# Mutating a minibinder against a heavy-metal-associated domain-containing protein

Our target is a heavy-metal-associated domain-containing protein.

Target sequence: MKKKFKLEDLDCANCAAKMEDAIKKIPGVNDASVSFMTQKMSIDAEDAKFDEIMKEVVAVCAKVEPDCKILF

Starting binder: SNDERINVFVKDITEKELRLVVARFRKVIDAFKKAPSDELRIMLENYIRFYRLAAKKRPQYKEPLRKMRKLAEEAKRLLQ

Predicted complex (target, then binder):
Amino acid sequence: MKKKFKLEDLDCANCAAKMEDAIKKIPGVNDASVSFMTQKMSIDAEDAKFDEIMKEVVAVCAKVEPDCKILF
Amino acid sequence: SNDERINVFVKDITEKELRLVVARFRKVIDAFKKAPSDELRIMLENYIRFYRLAAKKRPQYKEPLRKMRKLAEEAKRLLQ
């Protein structure tokens, strides 16, 4: 399952790169991209576990940039 | 590759979204002129890449692409 999400307050390109790298390490994530330019992320992950994986995505992104919000 | 990652966001971009990207590109150029940094340099390079793909994939968005072309030309001059 591949979904895109809008982001609020993604303030630096380096933070976007760190988030992307952290998300790719989550078990069940097939691919991830985080775009500073468009303020979006794209997550490709296992269908059955997608909601569970997105909870972990929120957690890892909060560690990198606490002020960045993922809009569901 | 960088082009593949950028294409994820270009392939279904709307004209309104592209105008927001253009506005953000202007702000990054102005920030670089005021206080150059390696982070801002990388951001400008990525905006130039974004423009090239957007012009190829979404040529119908003529007005924001024209504005973005001018910004890309300015950014290239600054990065020399």

All structures and outcomes here come from computation, with nothing measured at the bench.

## R24L and Y47D

We begin with R24L and Y47D, which are predicted to diminish binding sharply. In the starting binder, our parent, Arg24 on helix 2 lies against target Phe36 and Gln39 and hydrogen-bonds to the backbone of target Met37. Binder Tyr47, on helix 3, also touches that methionine. No reliable complex emerges, but leucine cannot supply arginine's hydrogen bond, and aspartate probably suits a greasy neighbor poorly.

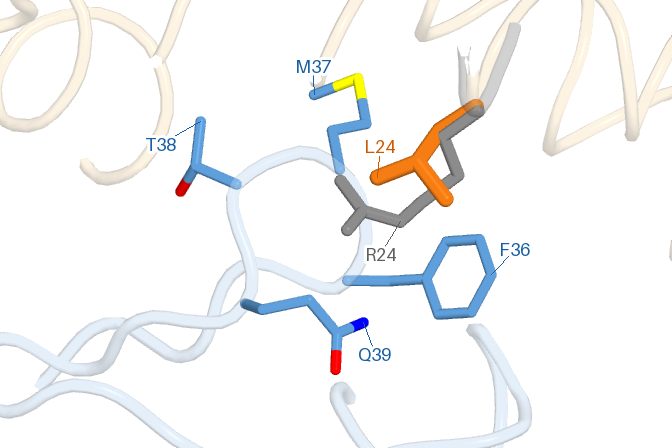
R24L on the parent's pose, with the old side chain gray, the new one orange, and target Phe36 through Gln39 blue. Each close-up shows one of several predicted models, with close polar atoms joined by dashes; the discussion ignores those that don't recur across predictions.

## V8T and Y47L

Pairing V8T with Y47L greatly diminishes predicted binding. Binder Val8, on helix 1, makes a backbone hydrogen bond with target Lys4, which threonine could in principle keep. We might therefore suspect the missing ring beside target Met37, although the binder's placement is too uncertain to tell.

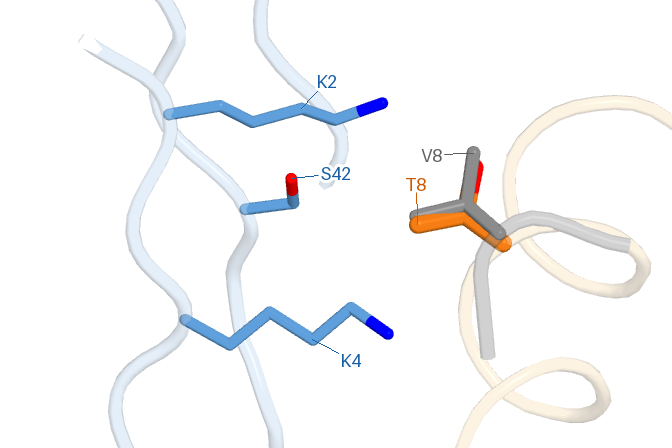
V8T overlaid on the parent's pose, near target Lys2, Lys4 and Ser42.

## E39L and M43R

Next come E39L and M43R, and modelled binding is severely diminished. On the parent's helix 3, Glu39 only grazes target Cys12, Ala13 and Asn14, while Met43 nestles against target Ala13 and Phe36. Arginine may be unwelcome on that nonpolar patch, but we have no trustworthy structure to check.

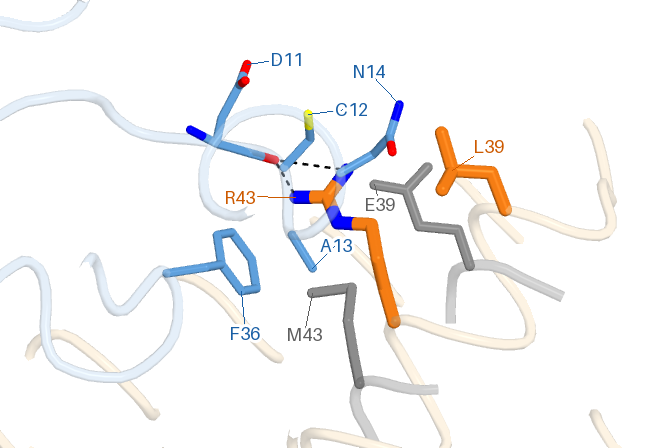
M43R and E39L, with target Asp11 through Asn14 and Phe36.

## E17A and E39N

This candidate carries E17A and E39N and is expected to diminish binding greatly. It finds no convincing docking position. Alanine removes the salt bridge from binder Glu17, on helix 2, to target Lys40, plausibly a greater loss than the glancing contacts of binder Glu39.

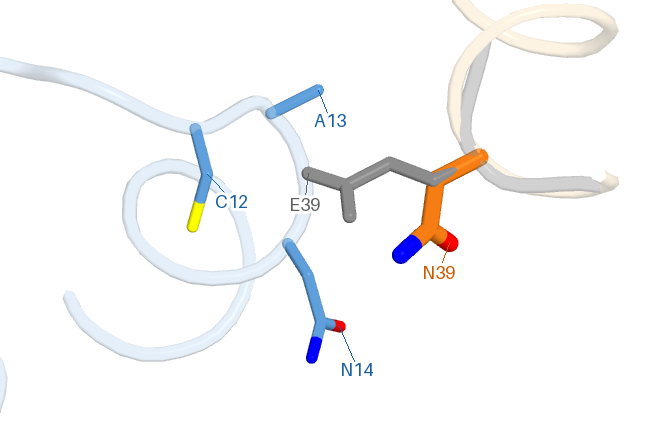
E39N placed on the parent's pose, beside target Cys12, Ala13 and Asn14.

## R24W and F50Q

With R24W and F50Q, predicted binding diminishes steeply. Binder Phe50, on helix 3, covers target Met37 and Thr38 in the parent. Polar glutamine probably covers them less well, and rigid tryptophan may miss the backbone that binder Arg24 reaches. The new geometry remains unresolved.

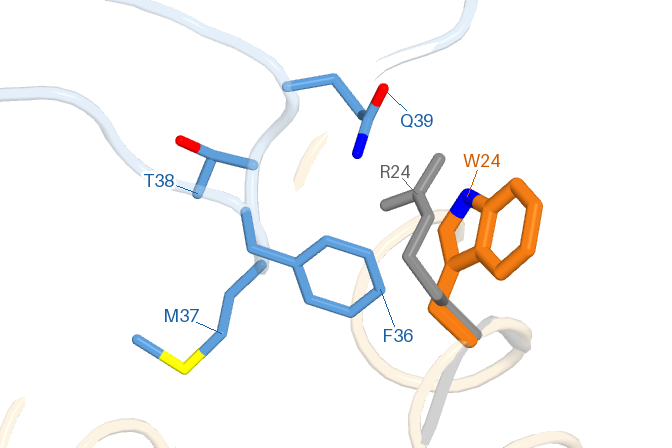
R24W superimposed on the parent's pose, with target Phe36 through Gln39.

## F9Y and D12N

Together, F9Y and D12N are predicted to diminish binding. From helix 1, binder Phe9 sits among target Ser33, Ser35, Thr38, Lys40, Met41 and Ser42, while binder Asp12, in a loop, forms a salt bridge with target Lys4. Lacking a dependable model, we can only infer that the added hydroxyl crowds the site or that the lost charge matters.

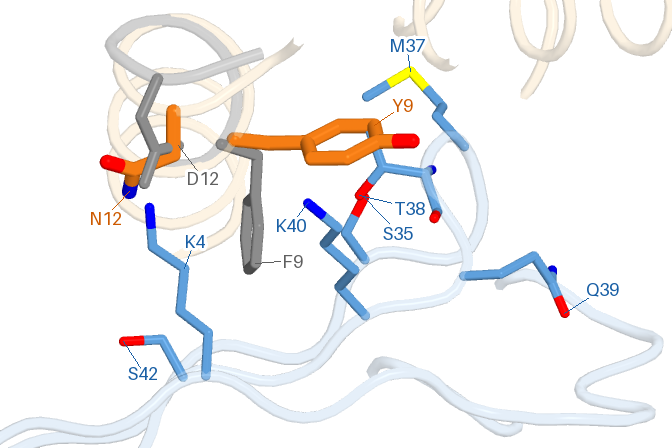
F9Y and D12N on the parent's pose, with target residues including Lys4, Ser35, Thr38 and Lys40.

## F9L and E39L

Combine F9L with E39L, and computed binding is strongly diminished. Leucine may be a poor substitute for the broad, flat ring of binder Phe9. However, the arrangement is uncertain, and E39L could share the blame.

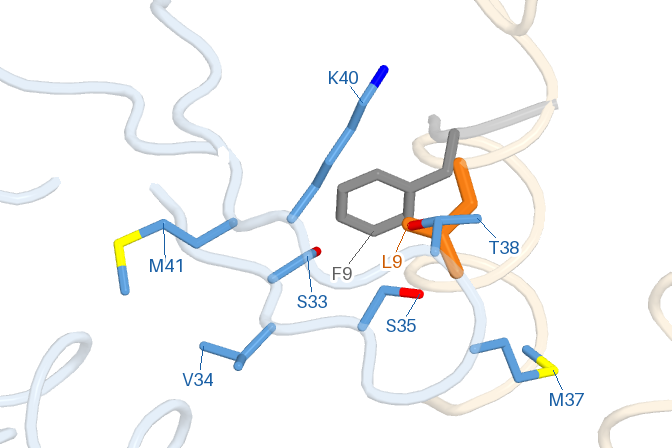
F9L set onto the parent's pose, with target residues including Ser33, Ser35, Thr38 and Lys40.

## K11E and E39D

Now take K11E and E39D, which are predicted to boost binding. Binder Lys11, on helix 1, sits near the like charge of target Lys2, whereas its replacement forms a salt bridge with target Lys4. Binder Asp39 makes no lasting contact. Better charge matching is a likely explanation, though neither mutation is tested alone. Both carry forward into the new parent.

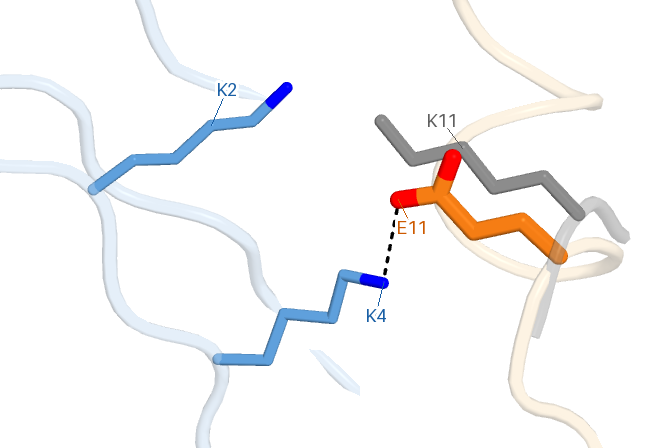
K11E beside target Lys2 and Lys4.

## R5S and E45K

Adding R5S and E45K diminishes expected binding. On helix 1, binder Arg5 has a salt bridge to target Glu20, and serine trades it for a hydrogen bond to target Ser33. Binder position 45, on helix 3, has no persistent target contact either way. The trade may be costly, or the charge reversal may act indirectly.

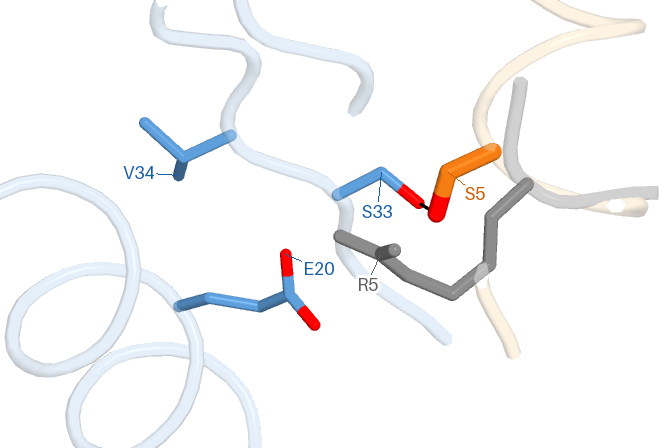
R5S with target Glu20, Ser33 and Val34.

## F9Y and R24D

The combination of F9Y and R24D is predicted to diminish binding heavily. No credible complex results. Beyond any crowding from tyrosine, aspartate cannot donate the hydrogen bond that binder Arg24 offers the backbone of target Met37, which may deepen the loss.

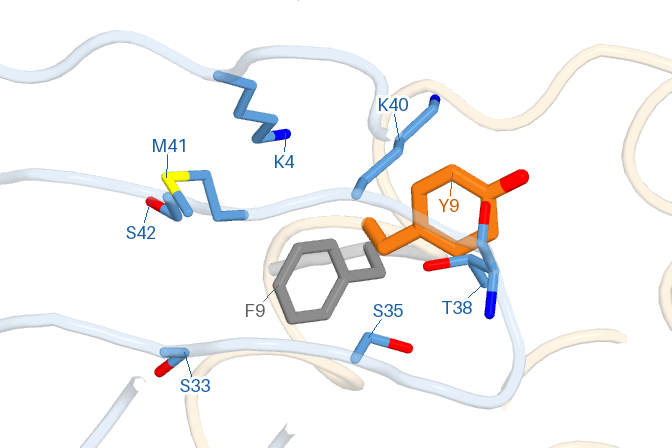
F9Y on the parent's pose, among target residues including Ser33, Ser35, Thr38 and Ser42.

## E17A and F50Y

For E17A with F50Y, we find greatly diminished predicted binding. In this parent, Glu17 pairs with target Lys6 and Lys40. Alanine forfeits that attraction, while tyrosine adds a hydroxyl to the ring covering target Met37 and Thr38. Either could hurt, and the binder cannot be reliably placed.

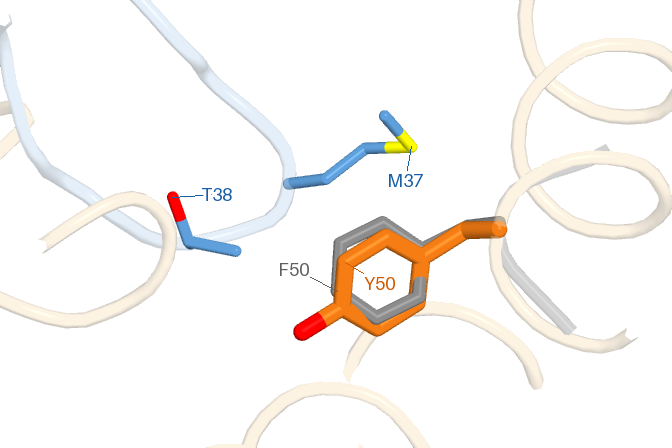
F50Y overlaid on the parent's pose, against target Met37 and Thr38.

## V8E and Y47F

Modelled binding diminishes with V8E and Y47F. Binder Glu8 keeps valine's contacts with target Lys4 and adds a hydrogen bond to target Ser42. Binder Phe47 stays on target Met37, which gains binder Val21 as a neighbor but loses binder Ile6 and Asn46. Charge may explain the cost: binder Glu11 loses its salt bridge, and binder Arg5 comes close to target Lys24.

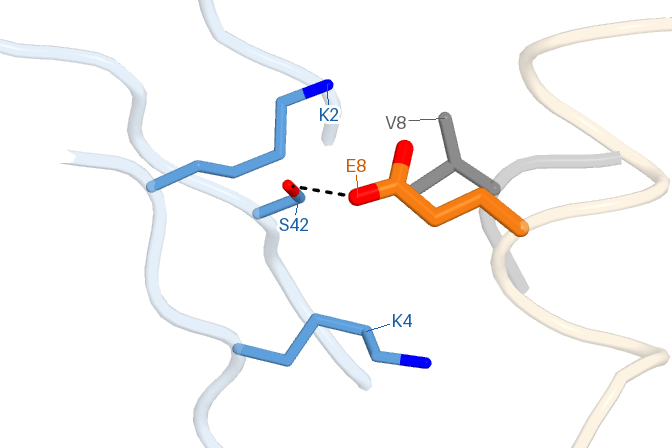
V8E near target Lys2, Lys4 and Ser42.

## K34R and Y47F

K34R with Y47F leaves predicted binding essentially unchanged, so we keep the parent. Binder position 34, on helix 2, does not engage the target, and the contacts around target Met37 shift just as in the previous candidate. The hydroxyl of binder Tyr47 thus looks dispensable, which points toward V8E as the earlier liability.

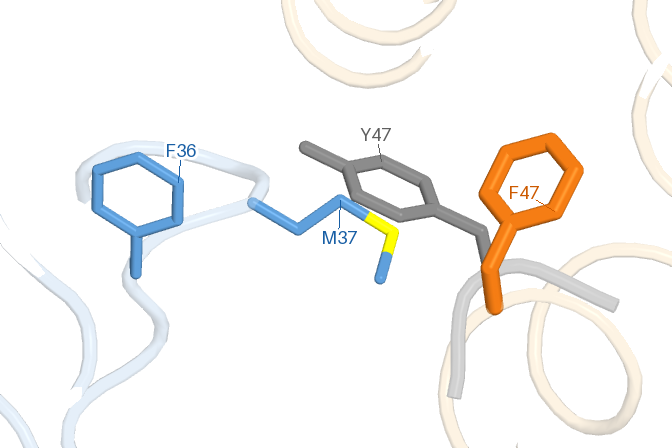
Y47F beside target Phe36 and Met37.

## R5S and N46L

Here R5S joins N46L, and the pair is predicted to boost binding greatly. On helix 3, binder Asn46 touches target Met37, while leucine reaches target Phe36 as well. Binder Asp39 now rests on target Ala13 and hydrogen-bonds to the backbone of target Ala13 and Asn14. Binder Ser5 again trades the salt bridge for a bond to target Ser33, binder Ile6 leaves target Met37, and binder Glu11 loses its salt bridge.

Since R5S also appears in a losing candidate, leucine's fit to the hydrophobic loop is the likelier cause, though it is never isolated. This candidate becomes the parent.

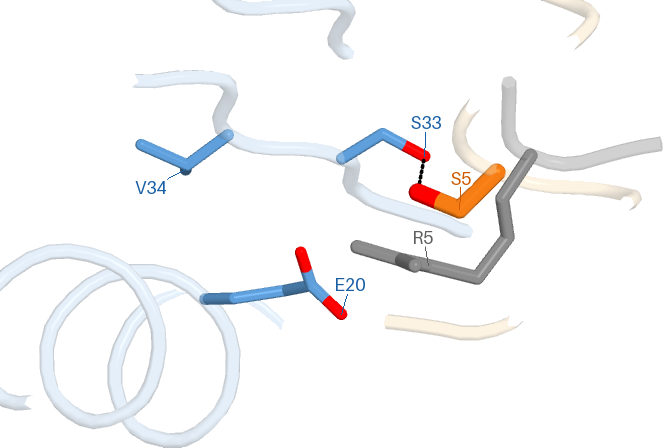
R5S near target Glu20, Ser33 and Val34.

## S5T and F9H

S5T and F9H are expected to diminish binding. Binder Thr5 hydrogen-bonds to target Glu20 instead of Ser33, and binder His9 bonds to target Ser33 and Thr38. Yet histidine lacks phenylalanine's contact with target Ser42, and binder Ile42 comes away from target Ala13. The new polar bonds apparently fail to repay the lost packing.

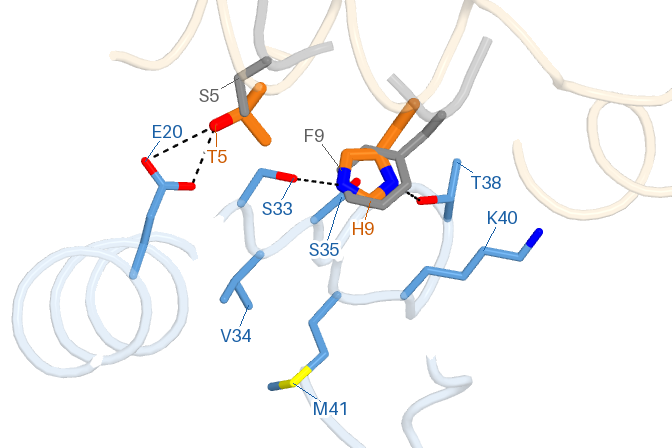
F9H and S5T, with target residues including Glu20, Ser33, Ser35 and Thr38.

## D39T and F50T

Introducing D39T and F50T drastically diminishes computed binding. The binder docks differently. Its Thr39 merely brushes target Ala17, giving up aspartate's backbone hydrogen bonds, and its Thr50 touches target Met37 but no longer Thr38. Either loss could drive the shift, and the parent stays.

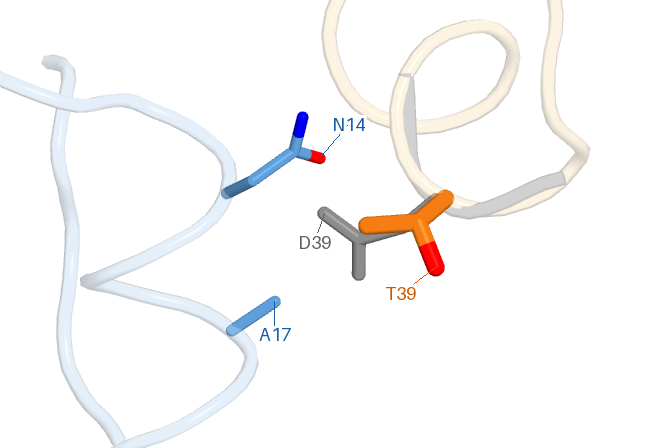
D39T with the parent laid onto the new pose, near target Asn14 and Ala17.

## What this target wants

The best design carries R5S, K11E, E39D and N46L, which together are predicted to boost binding greatly over the start.

Final binder: SNDESINVFVEDITEKELRLVVARFRKVIDAFKKAPSDDLRIMLELYIRFYRLAAKKRPQYKEPLRKMRKLAEEAKRLLQ

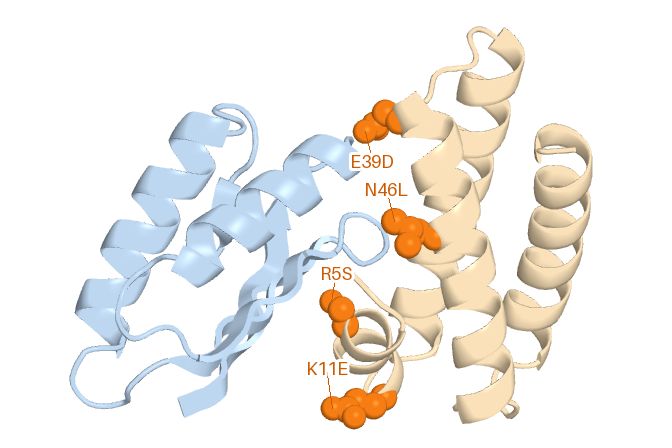
The final complex, with the target pale blue, the binder pale orange and the mutated side chains as orange spheres.

The predictions favor hydrophobic cover for the target's Phe36, Met37 and Thr38 loop, supplied by binder Val21, Met43, Leu46, Phe50 and an aromatic ring at 47. They also favor binder Phe9 against the target's strands, and binder Arg24 and Asp39 for hydrogen bonds to its backbone. Acidic side chains at binder positions 11, 12 and 17 appear to suit the nearby target lysines, although Glu11 ends without a salt bridge. Serine serves at binder position 5 when accompanied by Leu46.

The predictions argue against small or polar replacements for the binder's interface rings, charge in its hydrophobic patch, and removing its Arg24 or Glu17. Because every candidate changes a pair of residues, each of these single-position preferences remains an inference.